# Side-chain replacements in a minibinder against Ehrlichia chaffeensis ribonuclease 3

The site on ribonuclease 3 from Ehrlichia chaffeensis posed a problem of mixed chemistry. Leucine and isoleucine side chains lay among acids, lysines and amides on a largely helical surface, so a binder had to cover nonpolar patches while accommodating their polar neighbors. All structures and binding outcomes described here were computed, not measured.

Target sequence: MIESISKIIKYNFKNPQLLNEALTHPSLVSKDTLKFNYERLEFLGDAVLNIVISEMLFNIFPKDTEGNLAKKKTALVCGNKLVEVAQSINLGQFIMMSDGERACGGINNFRNLENALEALIGAIYLDGGFTAAQDFIYLFWEHSATHMNVPPQDAKTILQELVQGKRLPAPAYHTIDKSGPDHNPTFTVEVRIPSYQAIQATGHNKKLAEQKAASLMLNQIHNKTK

Starting binder sequence: SEEERLREIIRRGQAYIREGDFEGVYQALDEIDDYMDFLEAAAALYAYIVEEIEDEEEQERLLGELSEGLPRAMAGARRRSARRAAQ

Structure prediction before any mutation:
């Protein structure tokens, strides 16, 4: 039993002919009439994918250089990634192709999968607009993008972003004590933000102590915002 | 109002923390379209853990759980906030 492609892609086409066109391999071109296959939608979908991924990376990695953003984008829009996404939704099963193309393994052909996926993106864009295409691309690319050389993010990250948005000076962290045996130490860290009481916290390493200090400072800020 | 909706999202996030359902926490945070509101809600959830969880080991575990999905949640909130500002 094959599930509806609409449920798999989490998008319901208003114009089902766009979906049919996106899923029509060039091997089905009729000599007697011009039938639209996915090639024009593929062209459009490539552009949409690139801008959505560029914007995604711009927002995920605000401190990356242009060069680093370009390297990440290349990895996310490459043929290997497109095939991976197409396979995860069994896209090949939905592509309409000639008997000859199918007999030659067209359902699993990497180029066919790549092209049909880009065409699907183009079709979603035409049918539902940029937001619909964004949502589709985020559904399948966001996890990969967020894990590209991402440093750990935690309460310190939230605190930094929050004070920055409130136009306050950045939090300052200081290790003020290290105690206990070398194989099981306790670190005490203090975080300071002007206008707030300094907060101390402990942890078995500096990072944990800083995270706890940040979490307690967030509690102080939350209570004062009332 | 938007303030009442934000408070309801925070209350749901707190309930999900009590249940240990961090997928539910991030689903609730994903409903927030404004980046500063997202930061305030995230801060409120961190505050909830440090204020309401007395056992230090459990507190540390829950802080870790909340932080696990934070990169994805922050990226999503930035995108939604940018989209809203463009309207």
């Amino acid at each position: 039993m094959i599930e509806s492609i609409s449920k798999i892609i989490k998008y319901n086409f208003k114009n089902p002919q766009l979906l049919n066109e996106a899923l029509t391999h060039p091997s089905l071109v009729s000599k007697d009439t011009l039938k639209f296959n996915y090639e024009r939608l593929e062209f459009l979908g490539d552009a949409v994918l690139n801008i959505v991924i560029s914007e995604m990376l711009f927002n995920i990695f605000p401190k990356d250089t242009e060069g680093n953003l370009a390297k990440k984008k290349t990895a996310l829009v490459c043929g290997n990634k497109l095939v991976e996404v197409a396979q995860s939704i069994n896209l090949g099963q939905f592509i309409m192709m000639s008997d000859g193309e199918r007999a030659c393994g067209g359902i699993n052909n990497f180029r066919n999968l790549e092209n049909a996926l880009e065409a699907l993106i183009g079709a979603i864009y035409l049918d539902g607009g940029f937001t619909a295409a964004q949502d589709f691309i985020y559904l399948f690319w966001e996890h990969s993008a967020t894990h590209m050389n991402v440093p750990p993010q935690d309460a310190k990250t939230i605190l930094q972003e929050l004070v920055q948005g409130k136009r306050l000076p950045a939090p300052a962290y200081h290790t003020i004590d290290k105690s206990g045996p070398d194989h099981n130490p306790t670190f005490t860290v203090e975080v300071r933000i002007p206008s707030y009481q300094a907060i101390q916290a402990t942890g078995h390493n500096k990072k944990l102590a800083e995270q706890k200090a940040a979490s307690l400072m967030l509690n102080q800020i939350h209570n004062k915002t009332k | 109002s938007e303030e009442e909706r934000l408070r309801e999202i925070i209350r749901r996030g707190q309930a999900y923390i009590r249940e240990g359902d961090f997928e539910g926490v991030y689903q609730a945070l994903d409903e927030i379209d404004d980046y500063m509101d997202f930061l305030e809600a995230a801060a409120a959830l961190y505050a909830y853990i440090v204020e309401e969880i007395e056992d230090e080991e459990e507190q540390e575990r829950l802080l870790g759980e909340l932080s696990e999905g934070l990169p994805r949640a922050m990226a999503g909130a930035r995108r939604r906030s940018a989209r809203r500002a463009a309207q």

The 87-residue binder faced the target with its third and fourth helices. Each mutant was made from the best design so far, the incumbent, and compared with it. Every replacement was in the binder, and all residues numbered above 150 belong to the target.

## 1. Ser67Asn

Ser67Asn, in helix 4, was predicted to be helpful. Serine had rested against target Asp154, and asparagine kept that contact while adding a hydrogen bond to Gln211. The longer amide side chain probably reached a partner that the hydroxyl could not. This mutant became the incumbent.

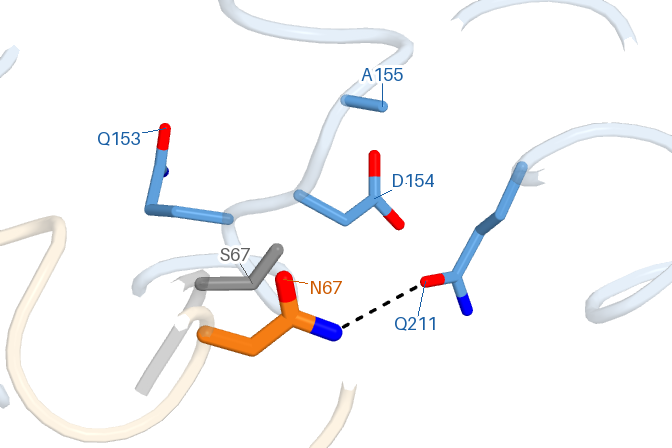
Ser67Asn is shown near target Asp154 and Gln211, with the old side chain gray, the new one orange and target residues blue. Only one of the repeated predictions is pictured each time, with dashes for its possible hydrogen bonds; the discussion ignores those that don't recur across predictions.

## 2. Leu39Met and Tyr46His

Combining Leu39Met and Tyr46His in helix 3 was predicted to be very harmful. Leu39 had packed against target Glu161 and Leu162, and Tyr46 against Asp154, Ala155 and Ile158. The mutant could not be placed reliably on the target. Either flexible methionine or the smaller, more polar histidine ring might have disturbed the packing.

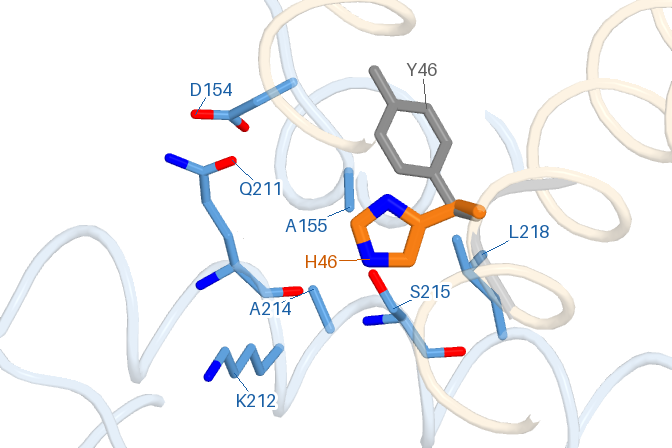
Tyr46His is shown near target Asp154, Ala155 and Ser215, with the mutant laid onto the earlier pose.

## 3. Glu40Lys

With Glu40Lys in helix 3, the binder was predicted to bind more weakly. Glutamate had formed a salt bridge with target Lys166 and leaned on Leu162, whereas lysine only grazed Leu162. Exchanging an attractive charge pair for two positive groups probably contributed to the loss.

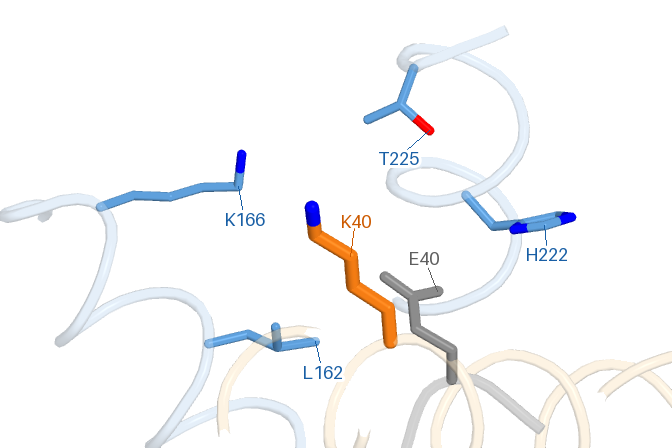
Glu40Lys is shown with target Leu162, Lys166 and His222.

## 4. Tyr46Asp

Tyr46Asp alone was predicted to weaken binding greatly. The tyrosine ring had covered target Asp154, Ala155 and Ile158, and with aspartate no dependable binding arrangement emerged. The likely cost was the loss of a broad packing surface, perhaps compounded by a negative charge near Asp154.

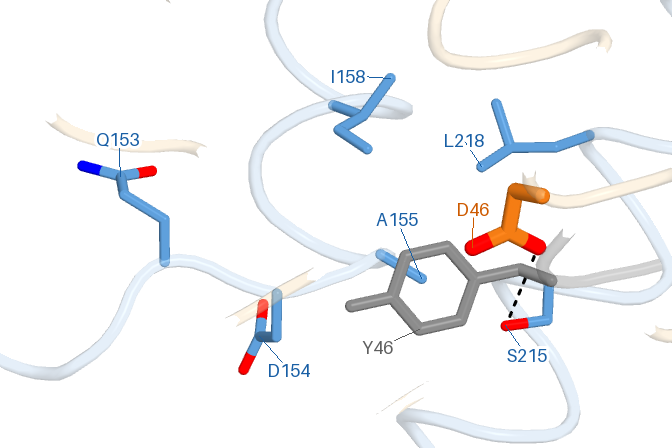
Tyr46Asp is shown with target Asp154, Ala155 and Ile158.

## 5. Glu56Thr

Glu56Thr, in helix 4, was predicted to be harmless but brought no gain, so the incumbent stayed. A salt bridge with target Lys212 gave way to a glancing contact. That charge pair apparently contributed little in this design, as is common when water competes for both partners.

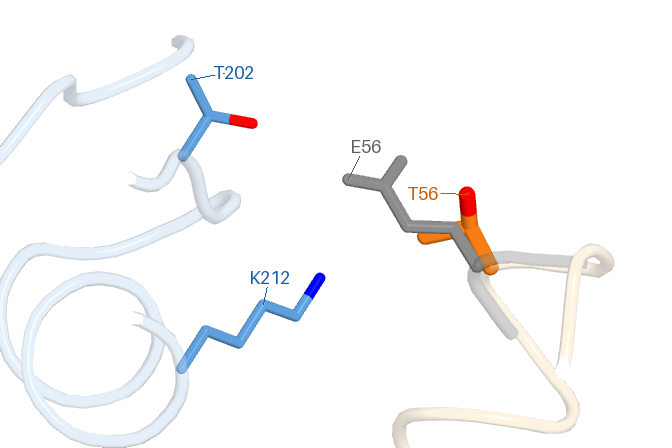
Glu56Thr is shown with target Thr202 and Lys212.

## 6. Arg7Tyr and Ala47Met

The mutant carrying Arg7Tyr and Ala47Met was predicted to bind far more weakly. Arg7, in helix 1, had made no stable target contact, while Ala47, in helix 3, had sat against target Asn219. The mutant's position on the target was uncertain. Methionine may have crowded a space suited to a methyl group, but neither replacement was tested alone.

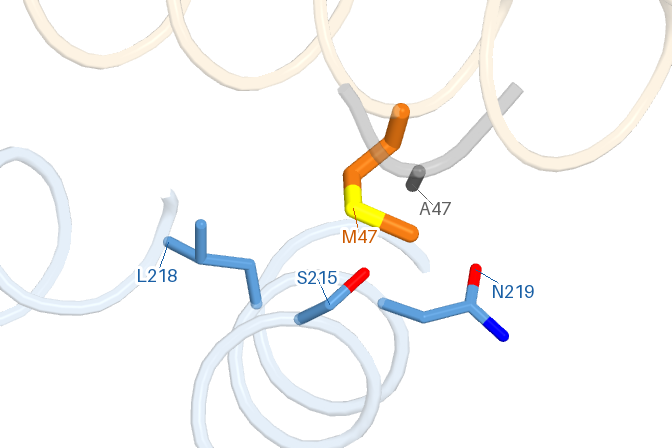
Ala47Met is shown with target Ser215, Leu218 and Asn219.

## 7. Glu60Arg

Glu60Arg, in helix 4, was predicted to be harmful. Glutamate had packed against target Leu208, but arginine found no lasting partner, and binder Asn67 lost its hydrogen bond to Gln211. New packing of binder Ala44 on His222 and Tyr46 on Leu218 did not compensate. A positive charge may have been unwelcome near target Lys212.

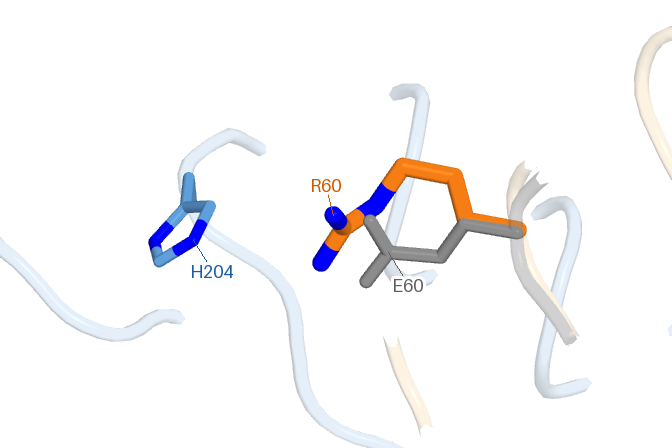
Glu60Arg is shown near target His204, with the old binder laid onto the new pose.

## 8. Leu39Ala

Much weaker binding was predicted for Leu39Ala. Leucine had filled the space against target Glu161 and Leu162, and the alanine mutant yielded no trustworthy model of the complex. Trimming the side chain to a methyl group presumably removed important nonpolar packing.

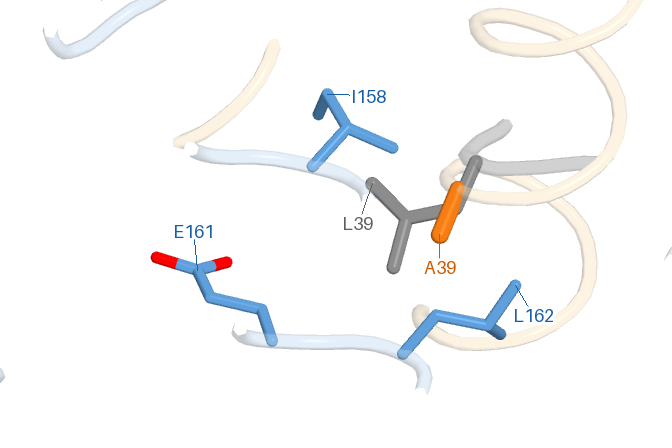
Leu39Ala is shown with target Ile158, Glu161 and Leu162.

## 9. Glu60Lys

The Glu60Lys mutant was predicted to bind more weakly. Like arginine, lysine gave up the contact with target Leu208 and formed no stable substitute, although binder Leu63 gained packing on Gln211. The two basic residues together suggested that this position disfavored positive charge.

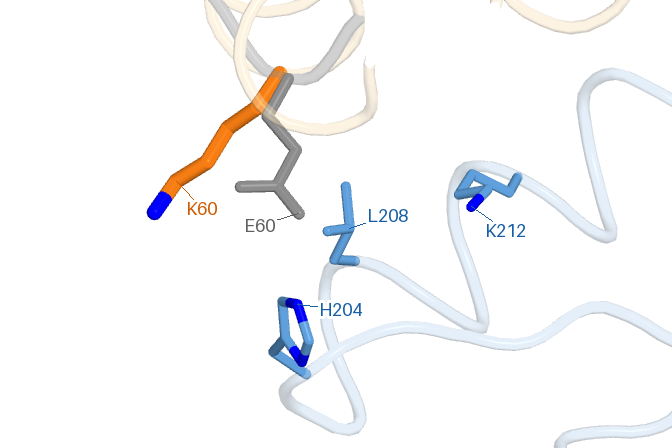
Glu60Lys is shown with target His204, Leu208 and Lys212.

## 10. Arg7Gln and Leu63Phe

Together, Arg7Gln and Leu63Phe were predicted to tighten binding. Position 7 stayed out of steady contact with the target. In helix 4, Leu63 had only brushed target Lys212 and Ser215, whereas phenylalanine packed against Leu208, Gln211 and Lys212. Binder Glu56 gained packing on Gly203 and Leu208 and a hydrogen bond to the His204 backbone, while Glu40 left Leu162.

The ring plausibly filled a gap lined by leucine and the carbon chains of polar residues, although this mutant alone could not apportion the gain. Both replacements entered the incumbent.

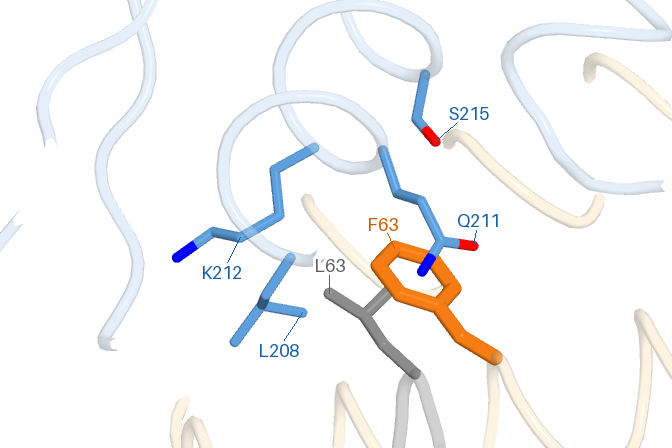
Leu63Phe is shown with target Leu208, Gln211, Lys212 and Ser215.

## 11. Tyr35Asn and Glu60Tyr

Tyr35Asn with Glu60Tyr was predicted to be strongly harmful. In helix 3, the shorter asparagine lost the hydrogen bond from Tyr35 to target Glu161. Glu60, which in the current incumbent hydrogen-bonded to His204 and Asn205, gave way to a tyrosine that bonded to the Thr202 backbone and packed on Leu208 and Lys212.

Binder Ala44, Tyr46 and Val50 gained packing, but Glu40 lost a hydrogen bond to His222 and Glu56 lost its hold on Gly203 and the His204 backbone. The lost polar contacts may have outweighed the new packing, though the two replacements could not be separated.

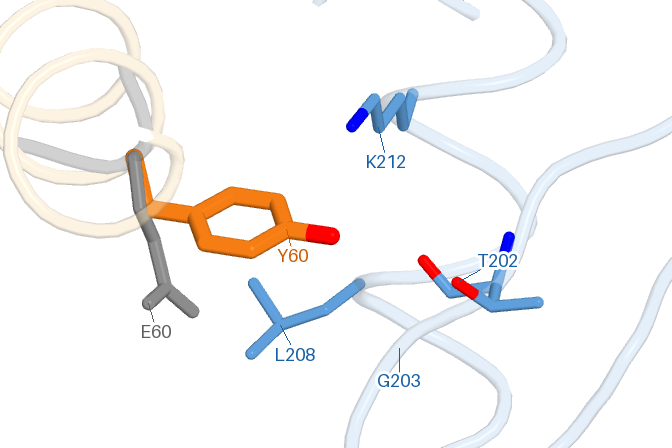
Glu60Tyr is shown with target Thr202, Leu208 and Lys212, with the old binder laid onto the new pose.

## 12. Glu56Arg

Weaker binding was predicted for Glu56Arg. Glutamate had contacted target Gly203, His204 and Leu208 and formed a salt bridge with Lys212, while arginine merely skimmed His204. Among other shifts, binder Gln59 lost its hydrogen bond to Lys212. Since threonine had been tolerated, a bulky positive group near Lys212 may have been the problem, although Glu56 also had more contacts to lose by this stage.

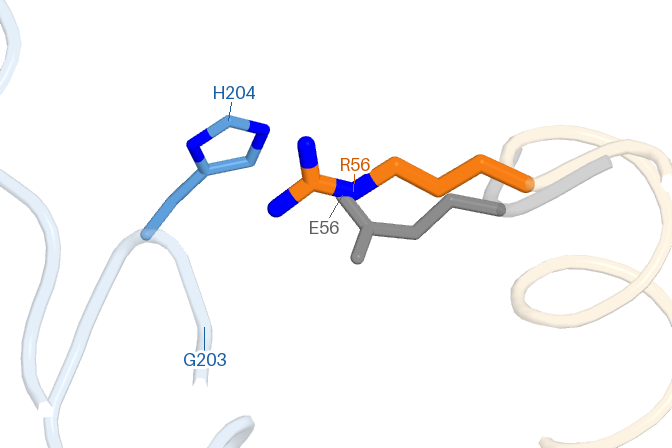
Glu56Arg is shown with target Gly203 and His204, with the old binder laid onto the new pose.

## 13. Asn67Gln

Asn67Gln was predicted to weaken binding sharply. Glutamine retained both the packing on target Asp154 and the hydrogen bond to Gln211, so the local contacts did not explain the result. Elsewhere, binder Met74 came off Thr157 and Glu161, and Glu56 came off Gly203. The extra methylene may have displaced helix 4.

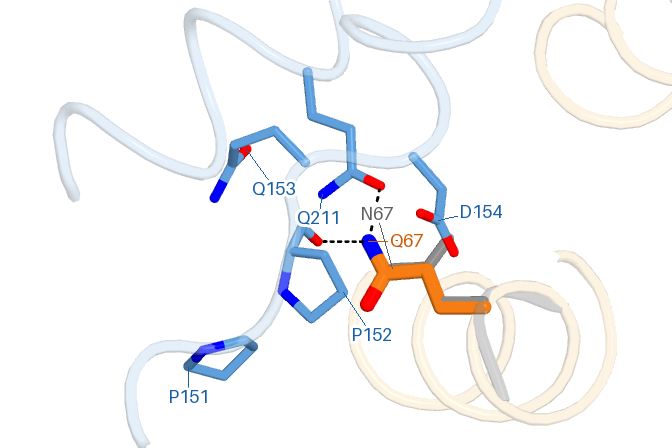
Asn67Gln is shown with target Asp154 and Gln211, with the old binder laid onto the new pose.

## 14. Phe63Leu

Reverting position 63 with Phe63Leu was predicted to be harmful. Packing on target Leu208, Gln211 and Lys212 shrank to marginal contact with Lys212 and Ser215. Binder Leu39 also lost Ile158, Glu40 its hydrogen bond to His222, and Glu56 its contact with Gly203. Because Gln7 remained, this mutant isolated a predicted benefit from the phenylalanine.

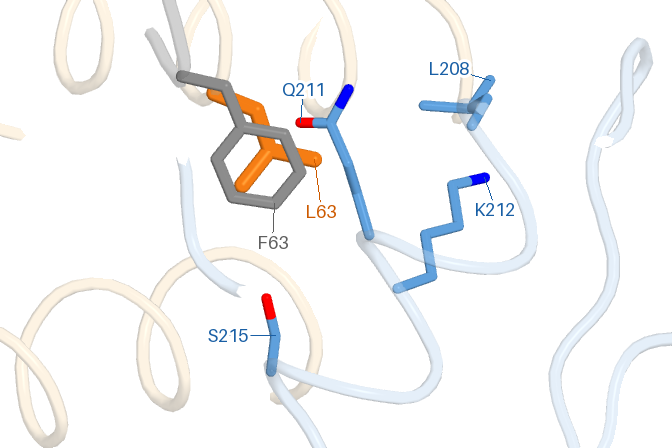
Phe63Leu is shown with target Leu208, Gln211, Lys212 and Ser215.

## 15. Glu40Gln and Arg78Lys

The binder with Glu40Gln and Arg78Lys was predicted to bind more weakly. Gln40 still lay against target His222 but lacked glutamate's hydrogen bond. In helix 4, Lys78 scarcely reached Glu161, with which arginine had formed a salt bridge. Both replacements were conservative, yet each removed a polar interaction, and either could have caused the decline.

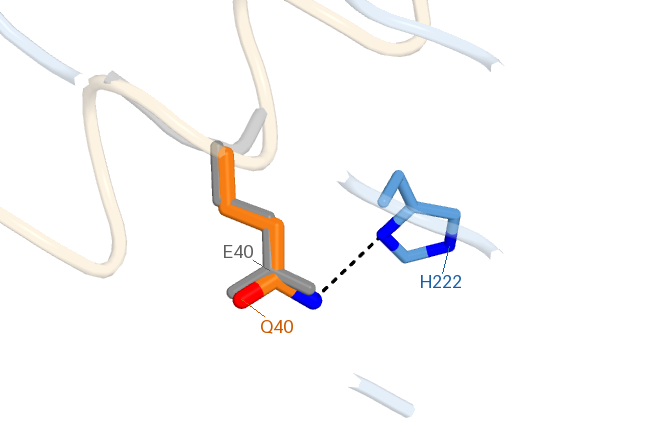
Glu40Gln is shown with target His222.

## 16. Ala43Gly

Ala43Gly, in helix 3, was predicted to be helpful. Alanine had packed on target Leu218, while glycine made only faint contact with Ile158 and Leu218. Binder Met36 gained packing on Leu162, and Glu60 lost its hydrogen bond to Asn205. These contacts did not clearly explain the gain. Glycine usually destabilizes helices, but removing the methyl group may have let this one settle better against the target. The mutant became the incumbent.

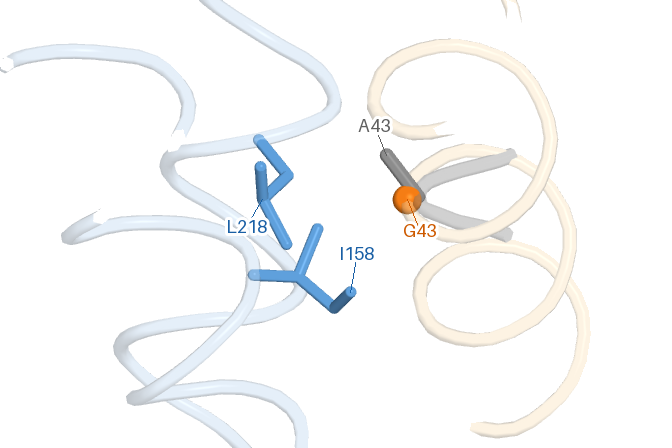
Ala43Gly is shown with target Ile158 and Leu218.

## 17. Tyr46Val

A large loss of binding was predicted for Tyr46Val. Tyrosine had spanned target Asp154, Ala155, Ile158 and Ser215, whereas valine packed on Pro152 and Ser215 with the binder in a different pose. Nonpolar character alone was apparently insufficient, and the size and shape of the ring seemed to matter.

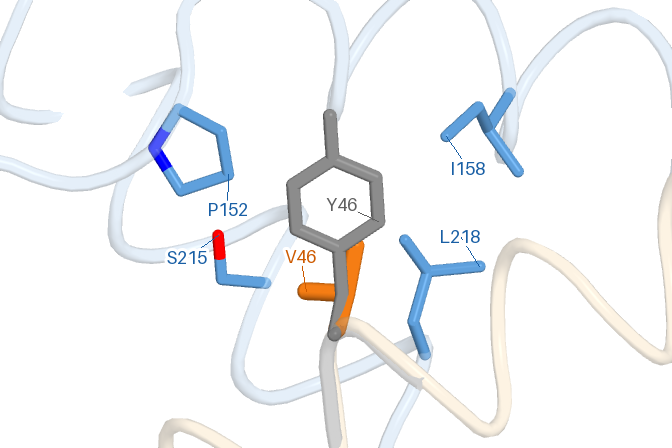
Tyr46Val is shown with target Pro152, Ile158 and Ser215, with the old binder laid onto the new pose.

## The final design

The best design was mutant 16, which carried Arg7Gln, Ala43Gly, Leu63Phe and Ser67Asn. It was predicted to bind far more tightly than the starting binder, and its interface was modelled with confidence.

Final binder sequence: SEEERLQEIIRRGQAYIREGDFEGVYQALDEIDDYMDFLEAAGALYAYIVEEIEDEEEQERLFGELNEGLPRAMAGARRRSARRAAQ

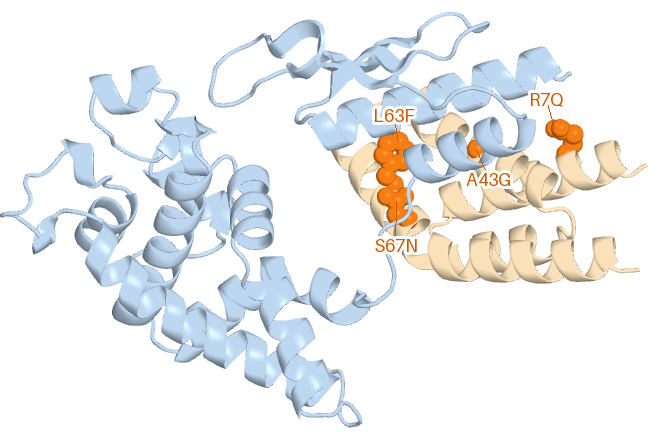
The final complex is shown with the target pale blue, the binder pale orange and side chains that differ from the start as orange spheres.

## What this target wants from a binder

The predictions favored substantial packing side chains at three binder positions: leucine at 39 against target Ile158, Glu161 and Leu162, tyrosine at 46 across Asp154, Ala155, Ile158 and Ser215, and phenylalanine at 63 against Leu208, Gln211 and Lys212. Smaller residues were disfavored at all three. Binder Ala42, Leu70 and Met74 also covered Ile158, but were never varied.

Elsewhere, exact size mattered. At position 67, asparagine was preferred to both serine and glutamine for contact with target Asp154 and Gln211, and at 43 glycine was preferred to alanine. Ala47 may also need to stay small, though it was changed only in a pair.

Around this core, the predictions favored glutamate over the basic residues tried at 40, 56 and 60, although threonine was tolerated at 56 in an earlier incumbent. Binder Tyr35 and Arg78 supplied polar partners for target Glu161, but their support came only from double mutants. The clearest things to avoid were shrinking the packing residues, lengthening Asn67, and placing positive charge near target Lys166 or Lys212.